The target is a helix-turn-helix transcriptional regulator from Bacteroidota.

Target sequence: MLTKGGCPKSALSIKDALEVLEGRWKLLILFALSSGKKRFGQLAREVPGITDKTLSKELKNLEANKLITRRVLDTFPPTVEYAITEHGMSLEKVMEELHFWGLAHRSLIIGTPVNAE

Starting nanobody, numbered sequentially along the chain: EVQVVESGGGLVQPGGSLRLSCAASGFSLGTEQMLVGWYRQAPGNQHERVAIIHDENRIEYPDSVKGRFTISRDNAKNTGYLQMNSLKSEDTAVYYCAATNEGDEDELYWGQGTQVTVSS

Modelled complex:
């Protein structure tokens, strides 16, 4: 992309991806769901710092973009499960590259060795 | 006191209509994570969910009532509703409102129920 002489269509597709994934929470939520189905309370605990209001808003957005599904189980009391879709899982390589880039960036800014956890 | 109270049940002829209400007190139905569901139980049967609403765009009904029942919620009045049309004898049951919070799985509000009887 950047090193291969940028194509105008490449810039548009990156813009489209960023518009779907914008904000600090969407990819973190998808990462949490990559390990399996979760309920709202589990997601709130696994995405530290997110408020319930923000989590609800982000989940609605992710569902509208078909990156997750929301399923109301036929139980008493009603249980709602969230799961990543195949389309959401297609972002796995994107999330992996962001993770490694983020570690390297943090190490550069703070002076911490790469691979610190 | 924290509770939900159902009302609007009664005796109705087949083909008739009833509107059930679920009045919440001591907590808000308007909390964004709050789901409202209607359940029914006939003698000798397990609870059956007949409607659930999270918001206007996320409403579910089983096939047994789809097209006949309509769930709604008025957050300003802190009240849920179930409009039941074209009632059948099979709809005879005690109807319960349940409100639950996705963000706190232990937060469940369940009423005493209201009897609906569909009989000639």
């Amino acid at each position: 992309m950047l090193t291969k002489g940028g194509c105008p269509k490449s810039a548009l597709s990156i813009k489209d991806a960023l518009e779907v994934l914008e904000g600090r929470w969407k990819l973190l939520i998808l990462f949490a769901l990559s390990s399996g189905k979760k309920r709202f309370g589990q997601l709130a605990r696994e995405v530290p710092g997110i408020t319930d209001k923000t989590l609800s808003k982000e989940l609605k957005n992710l569902e509208a973009n078909k990156l997750i599904t929301r399923r109301v189980l036929d139980t008493f009391p009603p249980t709602v499960e969230y799961a990543i879709t195949e389309h959401g899982m297609s972002l796995e390589k994107v999330m992996e590259e962001l993770h490694f880039w983020g570690l390297a960036h943090r190490s550069l800014i703070i002076g911490t060795p790469v691979n610190a956890e | 006191e924290v509770q939900v109270v159902e009302s609007g049940g009664g005796l109705v002829q087949p083909g008739g209509s009833l509107r059930l209400s679920c009045a919440a007190s001591g907590f808000s139905l308007g909390t964004e994570q709050m789901l409202v569901g209607w359940y029914r139980q006939a003698p000798g049967n397990q609870h059956e969910r007949v409607a659930i609403i999270h918001d206007e765009n996320r409403i579910e009904y089983p096939d047994s009532v789809k097209g006949r029942f309509t769930i709604s919620r008025d957050n300003a009045k802190n009240t849920g509703y179930l409009q039941m049309n074209s009632l059948k004898s099979e709809d005879t049951a005690v109807y319960y409102c349940a409100a639950t919070n996705e963000g706190d799985e232990d937060e469940l509000y369940w009423g005493q129920g209201t009897q609906v009887t569909v009989s000639s």

Every structure and outcome here comes from computational prediction, with no binding measured in the lab.

## Design 1: Leu108Arg

Leu108, in the binder's CDR3 loop, rested against target Pro77 and was mutated to arginine. The predicted effect was strongly positive, and this design became the incumbent, the best so far and the base for further mutations.

Arg108 kept the proline contact despite lying near the target's like-charged Arg39. Elsewhere, binder Leu35 reached target Pro78 and Thr79, and binder Tyr96 met target Phe76, while contacts with target Ser56 and Lys60 thinned. The gain may reflect better seating against the target's proline-rich loop.

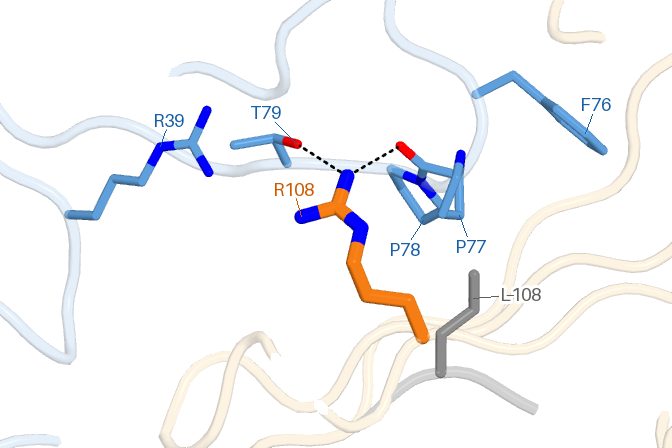
Leu108Arg, with the old side chain in gray, the new one in orange, and target residues including Arg39, Phe76 and Pro77 in blue. These views use one predicted model apiece and draw its polar contacts as dashes; a bond that most other predictions lack is treated as absent in the text.

## Design 2: Thr100Ile

Isoleucine replaced CDR3's Thr100, which touched target Pro78 and hydrogen-bonded to its backbone. This had a large negative predicted effect. The binder could no longer be placed reliably, perhaps because the bulkier side chain did not fit against the loop.

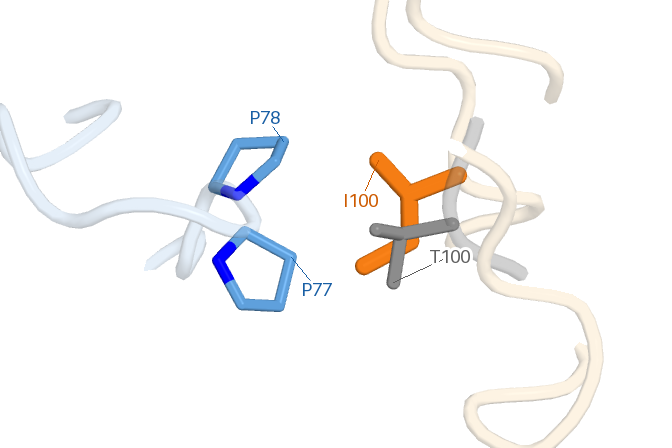
Thr100Ile beside target Pro77 and Pro78.

## Design 3: His54Val, Thr100Ala and Gly103Tyr

In CDR2, His54 hydrogen-bonded to target Arg70. In CDR3, Thr100 held target Pro78, and Gly103 only grazed target Phe40 and Asp52. Mutating them to valine, alanine and tyrosine, respectively, had a positive predicted effect, and all three passed into the new incumbent.

Val54 met target Val72 and bonded to Arg70 through its own backbone, while Ala100 still touched Pro78. Tyr103 lay against Phe40 and Asp52 and hydrogen-bonded to target Ser56. Filling the space beside the glycine plausibly helped, though no mutation can be credited alone.

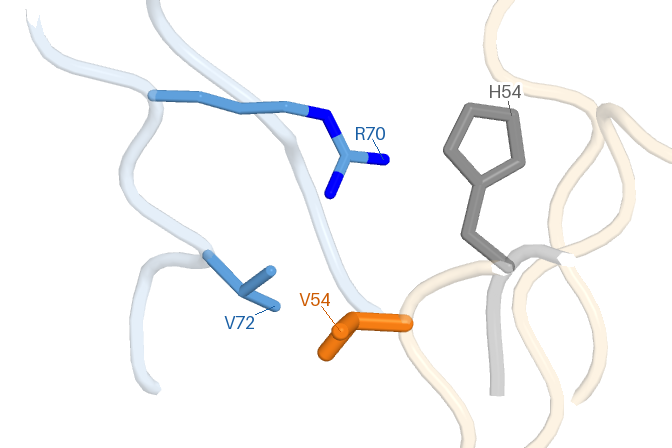
His54Val with target Arg70 and Val72.

## Design 4: Val54Ile, Tyr103Ala and Arg108Ser

This design enlarged binder Val54, next to target Val72, and shortened Tyr103 and Arg108, which leaned on target Phe40 and Pro77. The predicted effect was negative.

Ile54 touched target Arg70 and Val72, and Ser108 still reached Pro77. Ala103 kept Phe40 but lost target Asp52 and Ser56. Either shortened side chain could have given up useful contact.

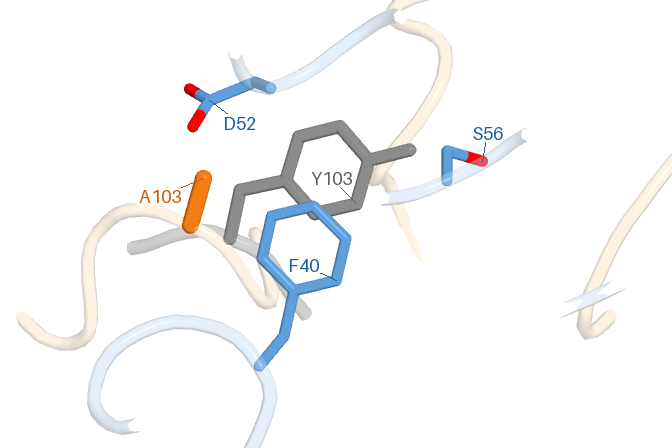
Tyr103Ala facing target Phe40, Asp52 and Ser56.

## Design 5: Ala100Val

Binder Ala100, which sat against target Pro78, became valine. The predicted effect was neutral, so the incumbent kept alanine. Val100 touched both Pro77 and Pro78 on the target, but binder Ala98 lost Pro77, suggesting that one contact had simply been traded for another.

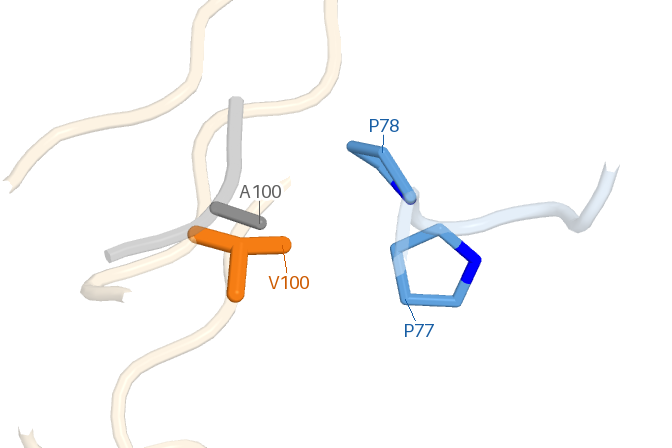
Ala100Val next to target Pro77 and Pro78.

## Design 6: Arg58Asn

Arg58 in CDR2 formed a salt bridge with target Glu63 while lying close to the positive target Arg70. Swapping it for asparagine left the prediction essentially unchanged, and the incumbent stayed. Asn58 made no lasting target contact, so losing an attraction and a repulsion together may have evened out.

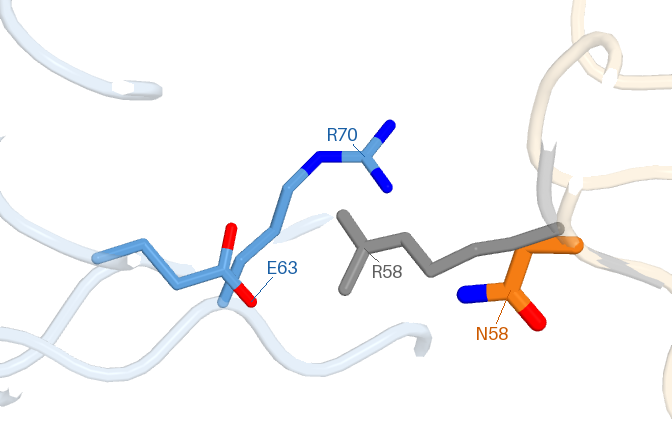
Arg58Asn with target Glu63 and Arg70.

## Design 7: Leu35Phe and Tyr103Lys

Phenylalanine replaced CDR1's Leu35, nestled against target Pro78 and Val80, and lysine replaced Tyr103, the hydrogen-bond partner of target Ser56. Together they had a strongly negative predicted effect.

Phe35 kept the same neighbors, and Lys103 touched target Phe40 and Asp52 without bonding to Ser56. Crowding at 35 or loss of the tyrosine could be responsible.

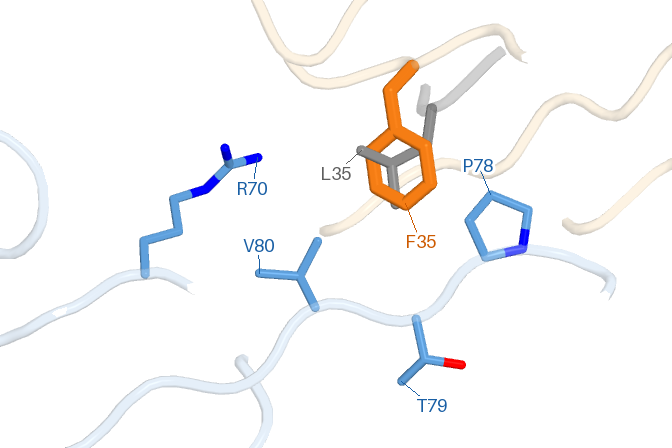
Leu35Phe among target Arg70, Pro78, Thr79 and Val80.

## Design 8: Val54Tyr and Glu105Asp

Binder Val54, in contact with target Arg70 and Val72, became tyrosine. CDR3's Glu105, salt-bridged to target Arg39, was shortened to aspartate. The predicted effect was positive, making this the incumbent.

Tyr54 lay against Val72 without the backbone bond to Arg70, and Asp105 preserved the salt bridge. Binder Leu35 also reached Val72. Better coverage of that hydrophobic strand residue may have helped, but the two mutations were not separated.

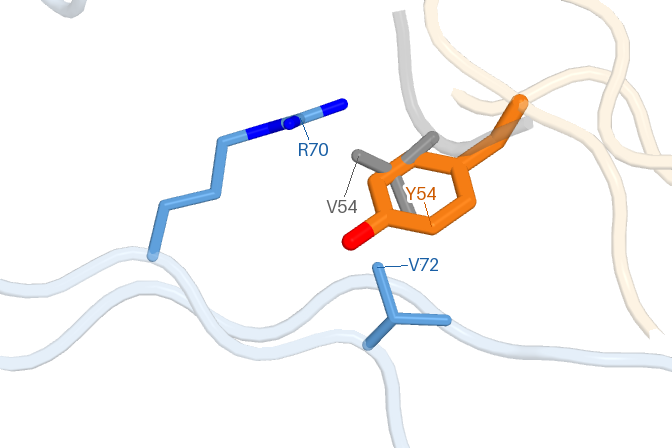
Val54Tyr beside target Arg70 and Val72.

## Design 9: Glu102Trp

Glu102 in CDR3 made a salt bridge to target Arg70, hydrogen-bonded to target Tyr82 and touched target Val80. With tryptophan in its place, the predicted effect was strongly negative.

Trp102 pressed against target Arg70, Val72 and Val80 but made neither polar interaction. Extra hydrophobic surface was apparently a poor substitute for a well-placed carboxylate.

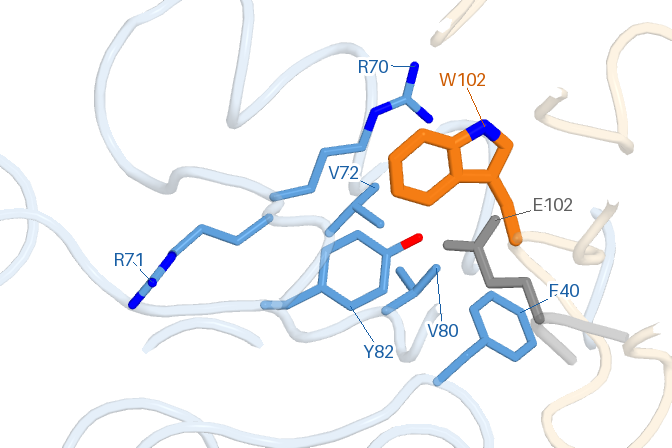
Glu102Trp amid target residues including Arg70, Val72, Val80 and Tyr82.

## Design 10: Ala100Ile and Tyr103Phe

Binder Ala100, against target Pro78, grew to isoleucine, while Tyr103Phe removed the hydroxyl that bonded to target Ser56. The pair produced a large negative predicted effect.

Ile100 still touched Pro78, and Phe103 touched target Phe40 and Ser56, but binder Leu35 lost target Val72, Pro78 and Val80. Isoleucine may have wedged the surfaces apart, consistent with design 2, although the missing hydrogen bond could also matter.

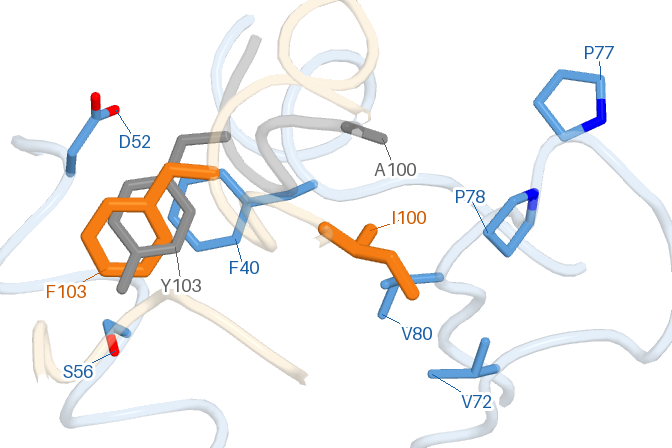
Tyr103Phe and Ala100Ile with target residues including Phe40, Ser56 and Pro78.

## Design 11: Asn57Asp, Ile59Arg and Arg108Ser

Two CDR2 residues without persistent target contacts, Asn57 and Ile59, were mutated along with Arg108, which lay on target Pro77. The predicted effect came out negative.

Asp57 and Arg59 found no steady partners either. Ser108 retained Pro77, while binder Arg49 lost its salt bridge to target Asp74. Suspicion falls on position 108, but indirect effects of the new charges cannot be excluded.

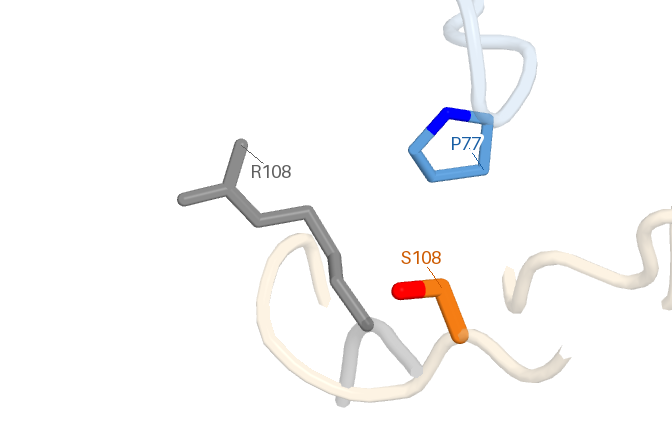
Arg108Ser next to target Pro77.

## Design 12: Asp55Glu

CDR2's Asp55, salt-bridged to target Arg70, was lengthened by one carbon to glutamate. The predicted effect was negative. Glu55 kept the bridge but came near target Glu63, so the extra reach probably introduced repulsion between two acids.

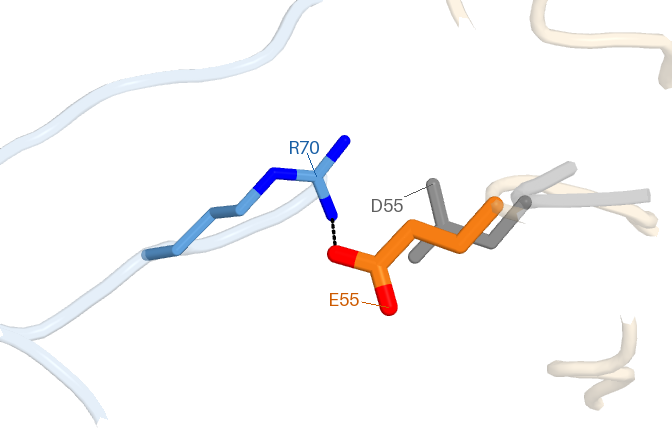
Asp55Glu beside target Arg70.

## Design 13: Ala98Lys

At the base of CDR3, Ala98 was tucked against target Phe76 and Pro77. Lysine here had a strongly negative predicted effect.

Lys98 touched the same pair, but the binder's framework residues Tyr96 and Trp110 both lost Phe76. The long, charged side chain likely disrupted this aromatic cluster.

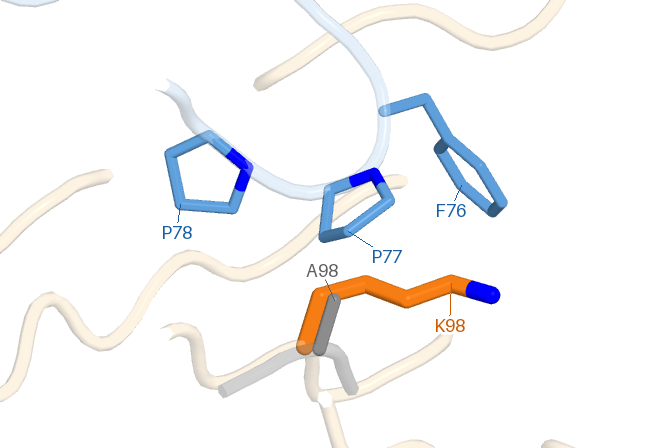
Ala98Lys with target Phe76, Pro77 and Pro78.

## Design 14: Ala100Trp

Tryptophan replaced binder Ala100 at its contact with target Pro78. The predicted effect was large and negative, and no dependable binding arrangement emerged. With alanine, threonine and valine accommodated, and isoleucine and tryptophan faring badly, a size limit seems likely.

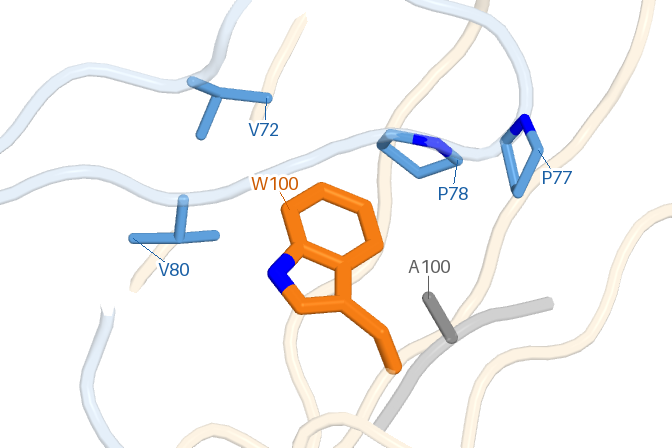
Ala100Trp with target Val72, Pro77, Pro78 and Val80.

## Design 15: Tyr54Pro, Asp55Leu and Tyr103Pro

Prolines replaced binder Tyr54, on target Val72, and Tyr103, on target Phe40 and Ser56. Leucine replaced Asp55, the charge partner of target Arg70. The combined predicted effect was strongly negative.

All three new residues touched the target, but the salt bridge from 55 and the hydrogen bond to Ser56 disappeared. Proline's rigid backbone may also have strained both binder loops.

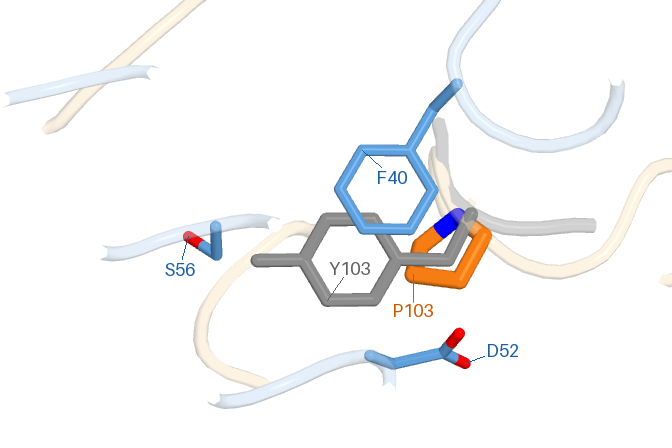
Tyr103Pro facing target Phe40, Asp52 and Ser56.

## Design 16: Tyr54Val and Tyr103Arg

Binder Tyr54, against target Val72, reverted to valine, and Tyr103, against target Phe40 and Ser56, became arginine. A negative predicted effect followed.

Val54 touched target Arg70 instead of Val72. Arg103 gained a salt bridge with target Asp52, but lost the Ser56 bond and approached the positive target Arg45. The new bridge apparently could not offset the other changes.

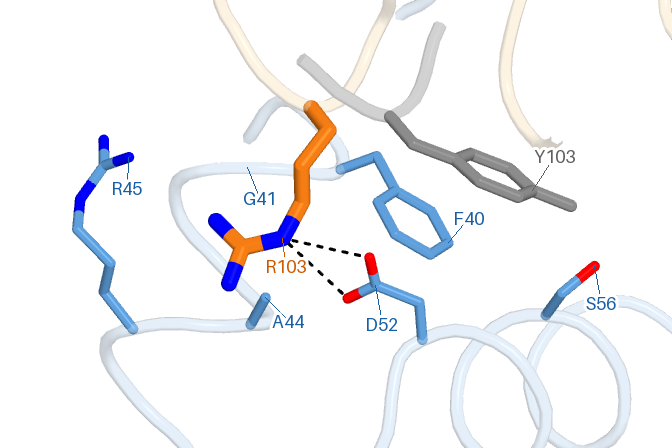
Tyr103Arg among target residues including Phe40, Arg45, Asp52 and Ser56.

## Design 17: Tyr103Ala, Asp105Glu and Arg108Ser

Three CDR3 residues changed: Tyr103, which engaged target Phe40 and Ser56; Asp105, paired with target Arg39; and Arg108, on target Pro77. The predicted effect was strongly negative.

Ala103 lost the Ser56 bond, though Glu105 and Ser108 kept their partners. Binder Arg49 also let go of target Asp74. Tyr103Ala and Arg108Ser appeared together in design 4 too, suggesting that at least one of these truncations is costly.

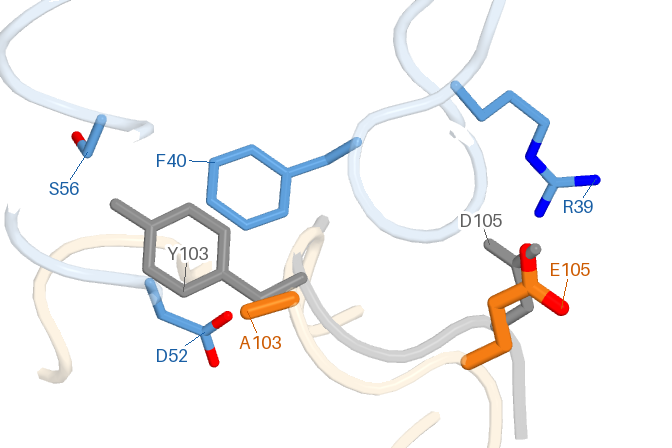
Tyr103Ala and Asp105Glu with target Arg39, Phe40, Asp52 and Ser56.

## Design 18: Ala98Trp, Glu102Trp and Tyr103Lys

Tryptophans replaced binder Ala98, beside target Phe76 and Pro77, and Glu102, bonded to target Arg70 and Tyr82. Lysine replaced Tyr103 at target Phe40 and Ser56. These mutations had a large negative predicted effect.

The modelled complex was too uncertain to read contacts from. Glu102Trp had already been damaging alone, and bulk at 98 may have compounded it.

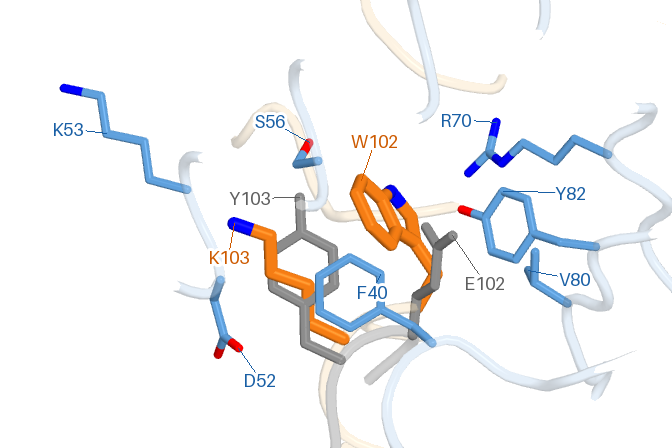
Glu102Trp and Tyr103Lys with target residues including Phe40, Ser56, Arg70 and Tyr82.

## Design 19: Leu35Asp, Asp55Asn and Asp105Asn

Binder Leu35, which touched target Val72, Pro78 and Val80, became aspartate. Asp55 and Asp105, paired with target Arg70 and Arg39, became neutral asparagines. The predicted effect was strongly negative.

No trustworthy placement of the binder was found. Putting a charge against a hydrophobic patch while removing two salt bridges is a plausible cause, though each mutation's share is unknown.

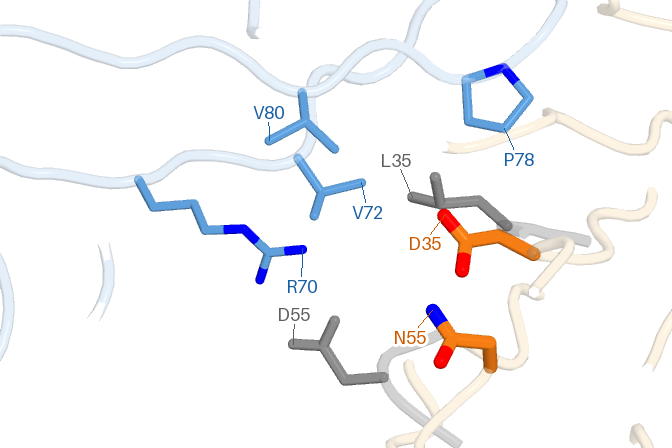
Leu35Asp and Asp55Asn, laid onto the incumbent's pose, with target Arg70, Val72, Pro78 and Val80.

## What the predictions favor

Design 8 ranked best overall, far above the start and with a confidently predicted interface. Relative to the starting nanobody, it carried His54Tyr, Thr100Ala, Gly103Tyr, Glu105Asp and Leu108Arg.

Final sequence: EVQVVESGGGLVQPGGSLRLSCAASGFSLGTEQMLVGWYRQAPGNQHERVAIIYDENRIEYPDSVKGRFTISRDNAKNTGYLQMNSLKSEDTAVYYCAAANEYDDDERYWGQGTQVTVSS

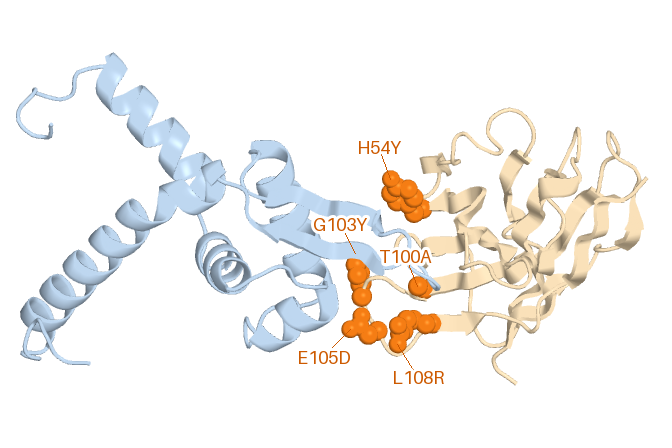
The whole final complex, with the target in pale blue, the binder in pale orange, and side chains that differ from the start as orange spheres.

The predictions favor a snug fit around the target's Phe76, Pro77 and Pro78. The binder's framework aromatics Tyr39, Tyr96 and Trp110 line this loop, together with small CDR3 side chains: alanine at 98, and alanine or valine at 100. Arginine is strongly preferred to leucine at 108. Nearby, binder Leu35 and Tyr54 cover the hydrophobic surface around target Val72, although neither position was varied alone.

Around that core, the predictions favor matched polar groups on the binder: glutamate at 102 for target Arg70 and Tyr82, the shorter aspartate at 55 for Arg70, and an acid at 105 for target Arg39. Tyrosine at 103 offers a ring to target Phe40 and a hydroxyl to target Ser56. The evidence for 103 and 105 comes only from combined mutations.

The changes to avoid in the binder are long or bulky side chains at 98 and 100, trading the carboxylate at 102 for hydrophobic bulk, extending the acid at 55 toward target Glu63 and, probably, placing a charge at 35.